# Fitting a nanobody to ribosomal protein bL21

The starting design is a 125-residue nanobody that sets all three binding loops, or CDRs, against large ribosomal subunit protein bL21 from *Agathobacter rectalis*.

Target: MYAIIATGGKQYKVSEGDIITIEKLGVEAGEKVTFDQVLVVGGDDLKVGDPTVAGATVEASVVKEGRAKKVIVYKYKRKTGYHKKNGHRQAFTQVKIEKING

Starting nanobody: QVQLVESGGGLVQAGGSLRLSCAASGRTYSIGMMGWFRQAPGKEREFVAAINGSGGDTYYADSVKGRFTISRDNAKNTVYLQMNSLKPEDTAVYYCAASEVSYSGKPTERFFQYWGQGTQVTVSS

Structure prediction before any mutation:
Amino acid sequence: MYAIIATGGKQYKVSEGDIITIEKLGVEAGEKVTFDQVLVVGGDDLKVGDPTVAGATVEASVVKEGRAKKVIVYKYKRKTGYHKKNGHRQAFTQVKIEKING
Amino acid sequence: QVQLVESGGGLVQAGGSLRLSCAASGRTYSIGMMGWFRQAPGKEREFVAAINGSGGDTYYADSVKGRFTISRDNAKNTVYLQMNSLKPEDTAVYYCAASEVSYSGKPTERFFQYWGQGTQVTVSS
């Protein structure tokens, strides 16, 4: 059985036991959260939401939060002999999928 | 991504009632828990009530239990706060908040990614 969940403007196909990296939720490691908005539940039977599958949820536990690798944006380094590096790091949450309630 | 707009605030006499509404727009299908916080002048913002996305479980601050009722209309992406038996101590700016997940128990501010601009509720004695 798998589910498709929506979070952070993205969709994720998940099964129980999967570890996924999503947009930061503001949670701490060890906390338990529920994704209430499930778009698809698949497996032996397919359930497709309109836009969500009524009553379906995905339970997860938080593994960690952190920030993604820096993306460096250069500004005028060749003209001045100086450059300024601006790190732009996307915050994330890593969760383990514990249970799909279809 | 998600915008929240509160309405229904105003001036009411003690003992009276108000119903707050909060309409969500944007990527509303990713919303789980919705709730209300309030901030009185000179005080920290405090939790009022929350409701889970799919199960309909509700959570209340002790100070409003029995007087306030939270509900939601998922077809309209709207959460409501029915406030009865209002007291001067309920005077505050009320903020709607939303999270992409639900939490089992009384949430804190850190669980909410989206916030409205607030609506003023004034309860006169």

Residues are numbered sequentially along each chain, not by an antibody scheme. In the binder's CDR3, V101 nestles against target L25, V33, T34 and F35, while S102 pairs backbones with target T34. CDR1 rests Y29 on target A6 and P51, and CDR2 reaches target D36 through S54.

Every structure and binding effect here is computed, not measured.

## 1. Y103L and F111L

Consider Y103L with F111L, both in CDR3. Do they raise, lower or preserve predicted binding?

Result: They raise it, and this variant becomes the current lead.

Binder Y103 lies against target E31, and F111 against target V27. The smaller leucines only graze these areas, and binder S54 loses its hydrogen bond to target D36. Neither ring seems essential, but the contacts do not explain the gain.

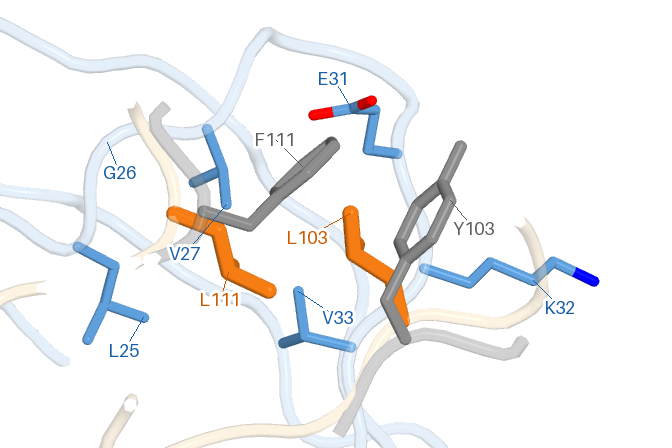
Y103L and F111L beside target L25 to V27 and E31 to V33, with old side chains gray, new ones orange and target residues blue. These views use one predicted model apiece and draw its polar contacts as dashes; a bond that most other predictions lack is treated as absent in the text.

## 2. E100I and S102Y

True or false: with E100I and S102Y in CDR3, predicted binding about equals the current lead's?

Result: False; it is far worse.

Binder E100 hydrogen-bonds to target T7 and the G8 backbone, while S102 bonds to target T34 and D36. The variant has no reliable placement. Isoleucine cannot replace glutamate's side-chain bonds, and tyrosine may be too bulky for serine's spot.

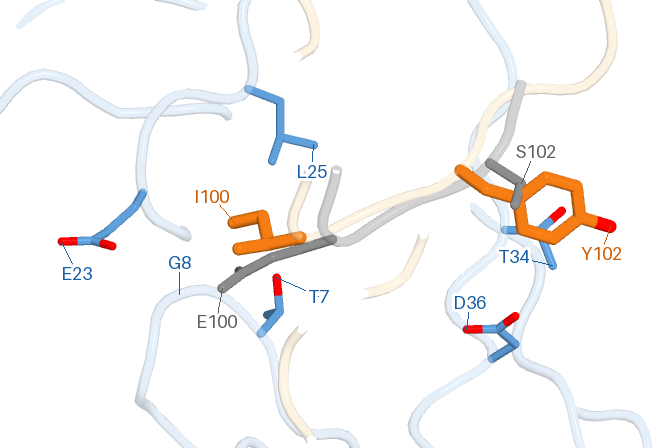
E100I and S102Y with target T7, G8, T34 and D36.

## 3. Y29F and R110S

Can Y29F in CDR1 with R110S in CDR3 beat the current lead's predicted binding?

Result: No, it falls far short.

Binder F29 keeps target P51 and trades A6 for L39. Serine at binder position 110 still bonds to the target G26 backbone, but gives up arginine's contact with E28 and salt bridge to E31. Losing a positive charge beside two acids plausibly hurts, though the mutations are not separated here.

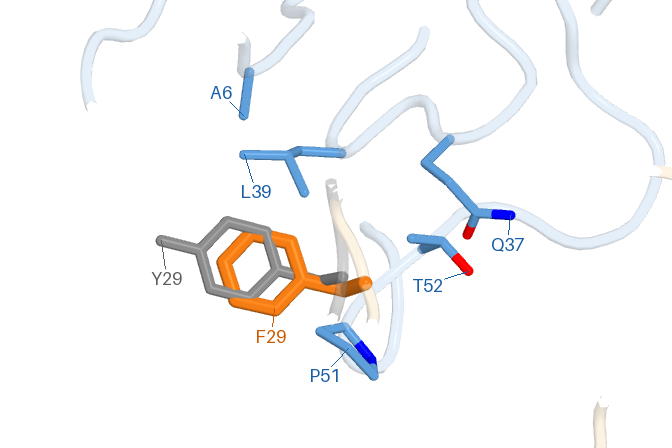
Y29F among target A6, L39 and P51.

## 4. Y29F and S104I

Does Y29F, paired with S104I in CDR3, gain or lose predicted affinity?

Result: It loses affinity.

Binder S104 only brushes target K32, whereas isoleucine leans on it and pairs with its backbone. However, binder position 29 loses target A6, and V101 loses its packing against target T34. These losses may outweigh the added contact.

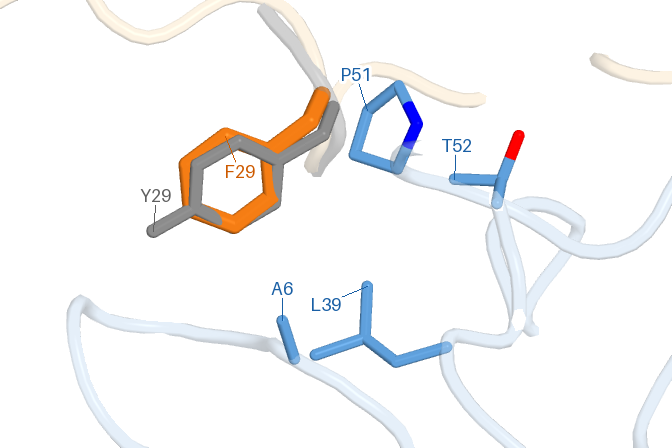
Y29F near target A6, L39, P51 and T52.

## 5. G32S

Consider G32S in CDR1. Does modelled binding rise, fall or hold?

Result: It falls sharply.

The glycine hardly reaches target D36, while serine touches it and forms a hydrogen bond. Meanwhile binder S102 loses its own bond to D36, and binder Y29 and V101 lose target A6 and T34, respectively. In this setting, the new serine may compete for D36 and unsettle nearby contacts.

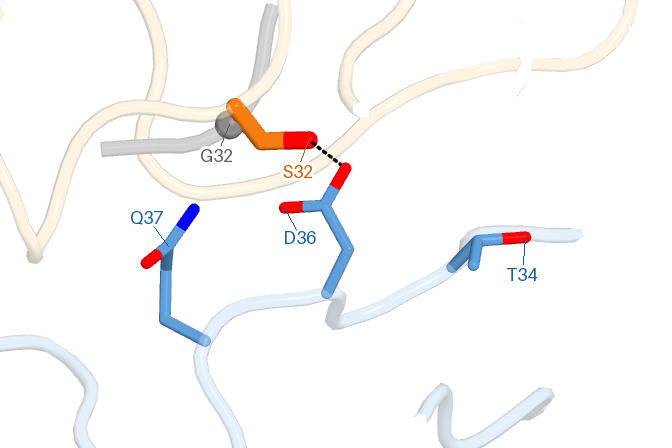
G32S beside target T34, D36 and Q37.

## 6. S54D

True or false: S54D in CDR2 leaves predicted binding about the same?

Result: False; it weakens.

Both residues only skim target D36, but aspartate brings a negative charge near that acid, so repulsion is a reasonable guess. Elsewhere, binder R110 loses its bond to the target G26 backbone and its salt bridge to E31.

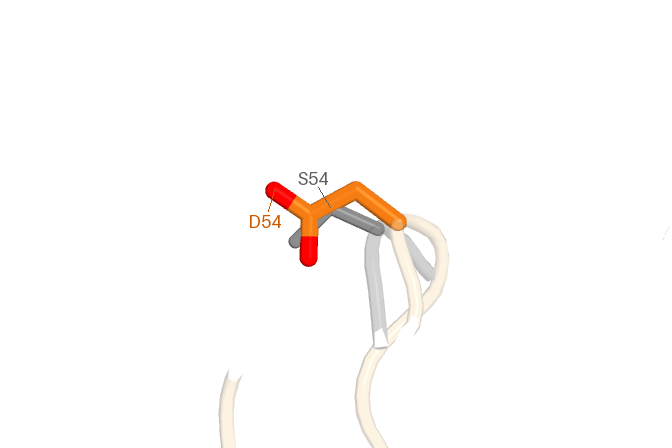
S54D, with no target residue near enough to draw.

## 7. L111R and Q113N

Can a variant with L111R and Q113N in CDR3 be expected to out-bind the current lead?

Result: No, it trails by a wide margin.

Binder L111 sits lightly by target L25, G26 and V27, and Q113 bonds to the L25 backbone. The variant finds no dependable binding position. Arginine may suit this largely nonpolar patch poorly, and asparagine may be too short to keep the bond.

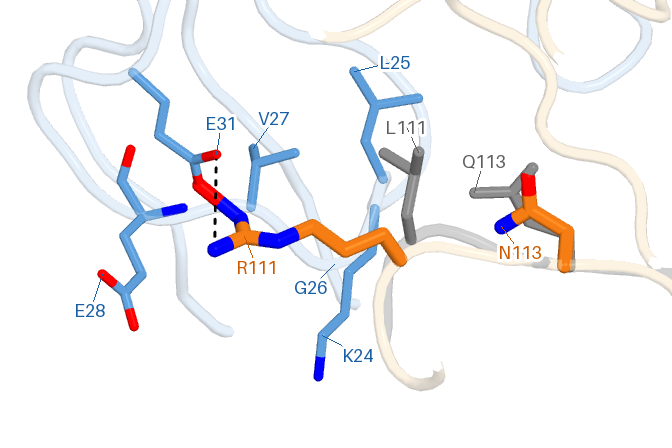
L111R and Q113N along target K24 to E28.

## 8. S30V and I31T

Is predicted affinity gained or lost with S30V and I31T in CDR1?

Result: The variant loses affinity.

Binder S30 touches target A6, but valine finds no lasting partner. Binder I31 bonds through its backbone to target Q37, whereas threonine rests against D36 instead. Binder Y29 also leaves A6, suggesting that the loop shifts.

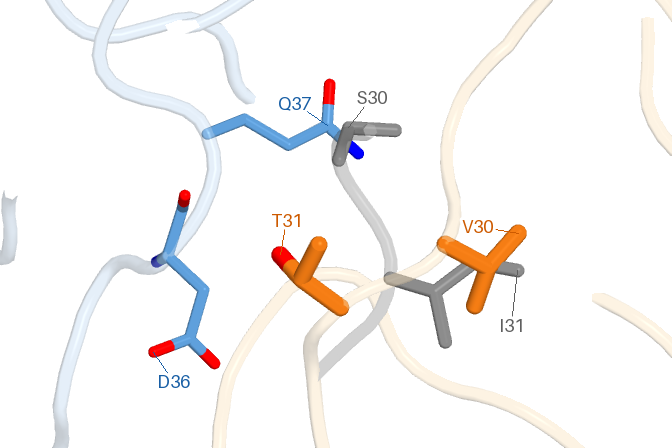
S30V and I31T by target D36 and Q37, with the old binder laid onto the new pose.

## 9. G32E and S104D

Consider G32E in CDR1 with S104D in CDR3. Do they raise, lower or preserve computed binding?

Result: They lower it greatly.

Binder G32 lies at the edge of target D36, and S104 at the edge of target K32. Aspartate might complement that lysine, but glutamate brings bulk and like charge toward D36. The variant's placement is too uncertain to confirm either idea.

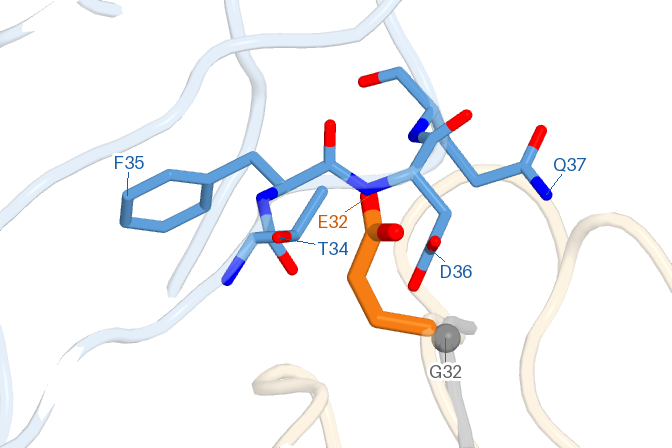
G32E near target T34 to Q37, with the variant laid onto the earlier design's pose.

## 10. Y29K and L111V

True or false: Y29K in CDR1 with L111V in CDR3 roughly matches the current lead's predicted affinity?

Result: False; it is much weaker.

No convincing complex emerges. Lysine replaces the ring covering target A6 and P51 with a flexible, charged chain, while valine shortens a residue that scarcely reaches target L25 to V27. Either could cost nonpolar contact.

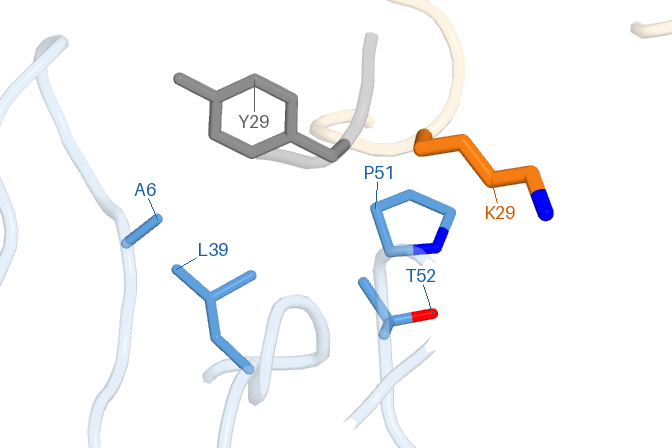
Y29K with target A6, L39 and P51.

## 11. G53V

Can G53V in CDR2 improve on the current lead's modelled binding?

Result: No, it does far worse.

Binder G53 only grazes target D36 and Q37, yet this mutation alone leaves the nanobody without a clear docking position. The loop may need glycine's small size or its freedom to adopt unusual backbone angles.

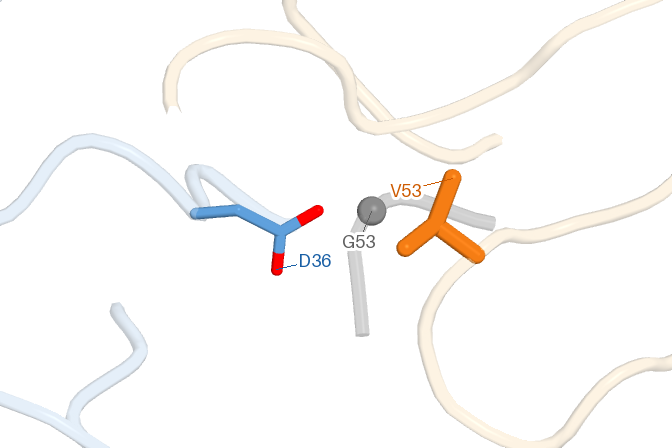
G53V next to target D36.

## 12. S30L and V101G

Does S30L in CDR1 with V101G in CDR3 gain or lose predicted affinity?

Result: It loses a great deal.

Glycine removes the side chain lying against target L25, V33, T34 and F35, and leucine adds bulk where serine meets target A6. Lost hydrophobic packing is a likely cause, but the variant cannot be placed reliably and either mutation could contribute.

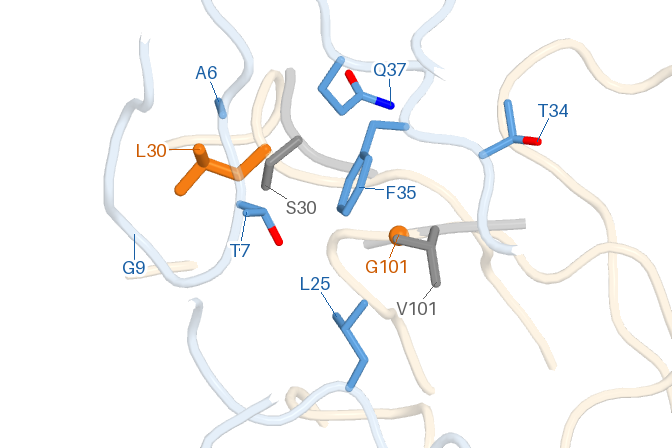
S30L and V101G with target A6, L25, T34 and F35.

## 13. Y29N and G53A

Consider Y29N in CDR1 with G53A in CDR2. Does predicted binding strengthen, weaken or hold?

Result: It weakens severely.

Asparagine offers target A6 and P51 a small polar group in place of a ring, and alanine adds a methyl near target D36 and Q37. With no trustworthy arrangement to inspect, lost packing and a strained loop both remain possible.

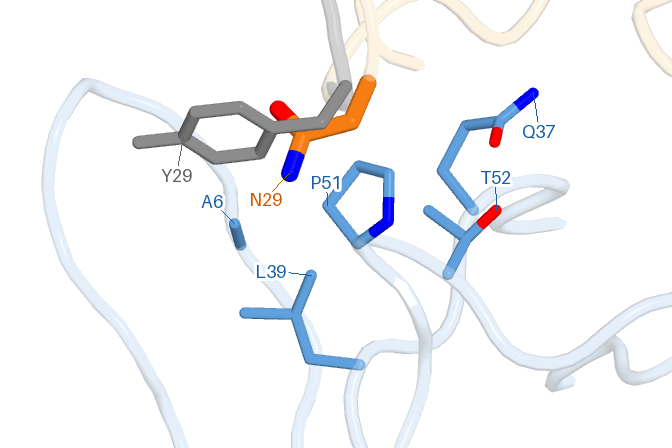
Y29N near target A6 and P51, with the variant laid onto the earlier design's pose.

## 14. S102N

True or false: S102N in CDR3 and the current lead are expected to bind about equally?

Result: False; the variant is predicted to bind better and becomes the current lead.

Asparagine keeps serine's backbone pairing with target T34 and its bond to D36, and adds another bond to the T34 backbone. Binder S54 also bonds to D36 through both backbone and side chain. The amide's longer reach seems to suit this strand edge, despite lost contacts with target A6, T7 and Q37.

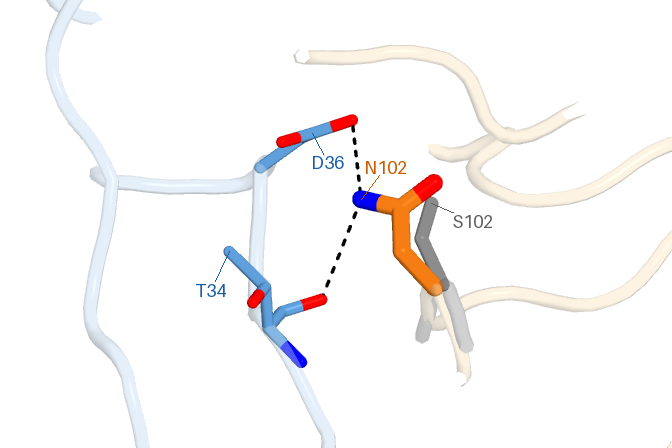
S102N with target T34 and D36.

## 15. Y29F and G32S

Can Y29F and G32S together in CDR1 surpass the current lead's predicted binding?

Result: Yes, they can, and both are carried forward.

Binder F29 stays on target P51 and gains a backbone bond to Q37. Where glycine barely meets the target, S32 bonds to both D36 and Q37.

G32S alone does badly in trial 5, where binder S102 loses D36. Here N102 keeps that bond, so asparagine may accommodate the new serine better. Y29F arrives too, however, so neither mutation gets sole credit.

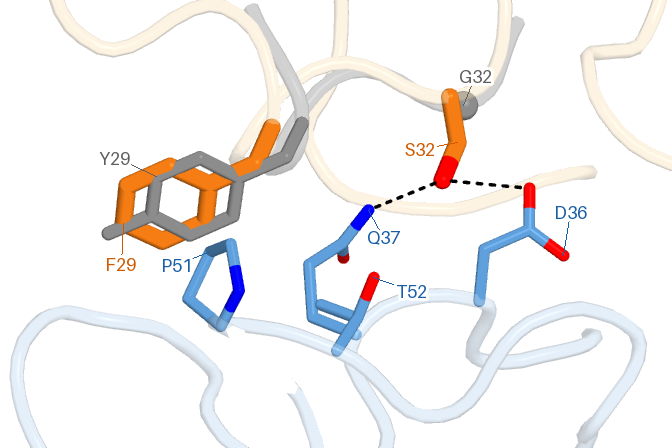
Y29F and G32S with target D36, Q37, P51 and T52.

## 16. F29V and E100Y

Is modelled affinity gained or lost with F29V in CDR1 and E100Y in CDR3?

Result: Much of it is lost.

Valine retains the contacts with target Q37 and P51. Tyrosine touches target G8 but lacks glutamate's bond to its backbone. Binder S32 and S54 also lose bonds to target Q37 and D36, respectively, so a thinner polar network may explain the drop.

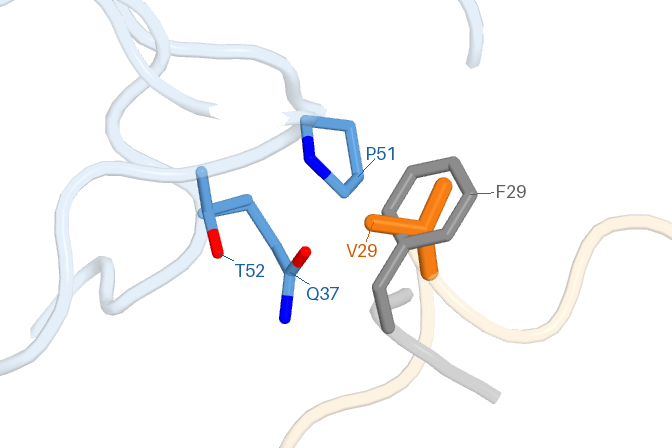
F29V beside target Q37, P51 and T52.

## 17. L103F and R110L

Consider L103F with R110L in CDR3. Do they raise, lower or preserve predicted binding?

Result: They lower it steeply.

Phenylalanine keeps leucine's contact with target E31 and adds V27, while binder position 110 touches target G26 either way. Binder L111 gains backbone pairing with target L25, but S104 loses its pairing with target K32. That loss, or removing a positive charge near an acidic stretch, may outweigh the extra packing.

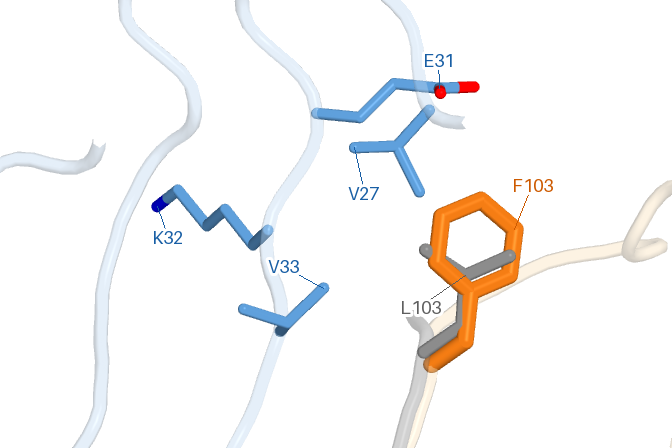
L103F among target V27, E31, K32 and V33.

## What this target wants

The best design comes from trial 15. It carries Y29F, G32S, S102N, Y103L and F111L, has a confidently modelled interface, and is predicted to bind far better than the start.

Final nanobody: QVQLVESGGGLVQAGGSLRLSCAASGRTFSISMMGWFRQAPGKEREFVAAINGSGGDTYYADSVKGRFTISRDNAKNTVYLQMNSLKPEDTAVYYCAASEVNLSGKPTERLFQYWGQGTQVTVSS

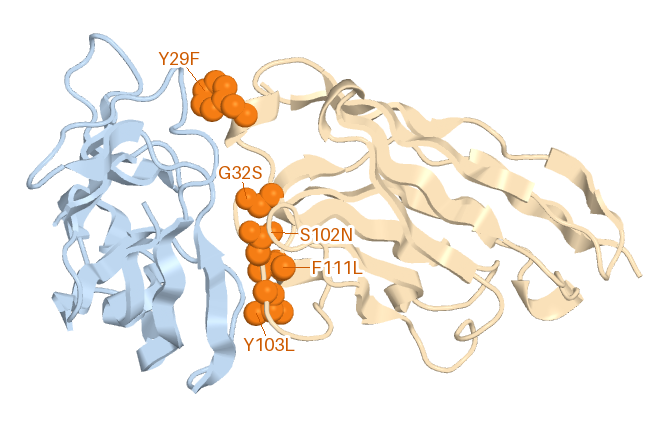
The final complex, with the target pale blue, the binder pale orange and side chains that differ from the start as orange spheres.

The predictions favor a CDR3 that runs along the target's strand edge, with binder N102 and S104 pairing backbones with target T34 and K32. Around target D36 and Q37, they favor compact, neutral hydrogen-bonding residues: N102, S54 and S32, the last succeeding only alongside F29 and N102.

Nonpolar side chains flank this network, with binder V101 on target L25 and F35, L103 against target E31, and an aromatic ring at binder position 29 on target P51. The favored design also keeps E100 bonded to the target G8 backbone and R110 beside target G26, although the evidence for all these positions comes from paired mutations.

The predictions argue against acids near target D36, side chains at binder G53, and bulky replacements for E100. They also caution against chasing contacts, since a new bond or a larger surface can come at the expense of the network around it.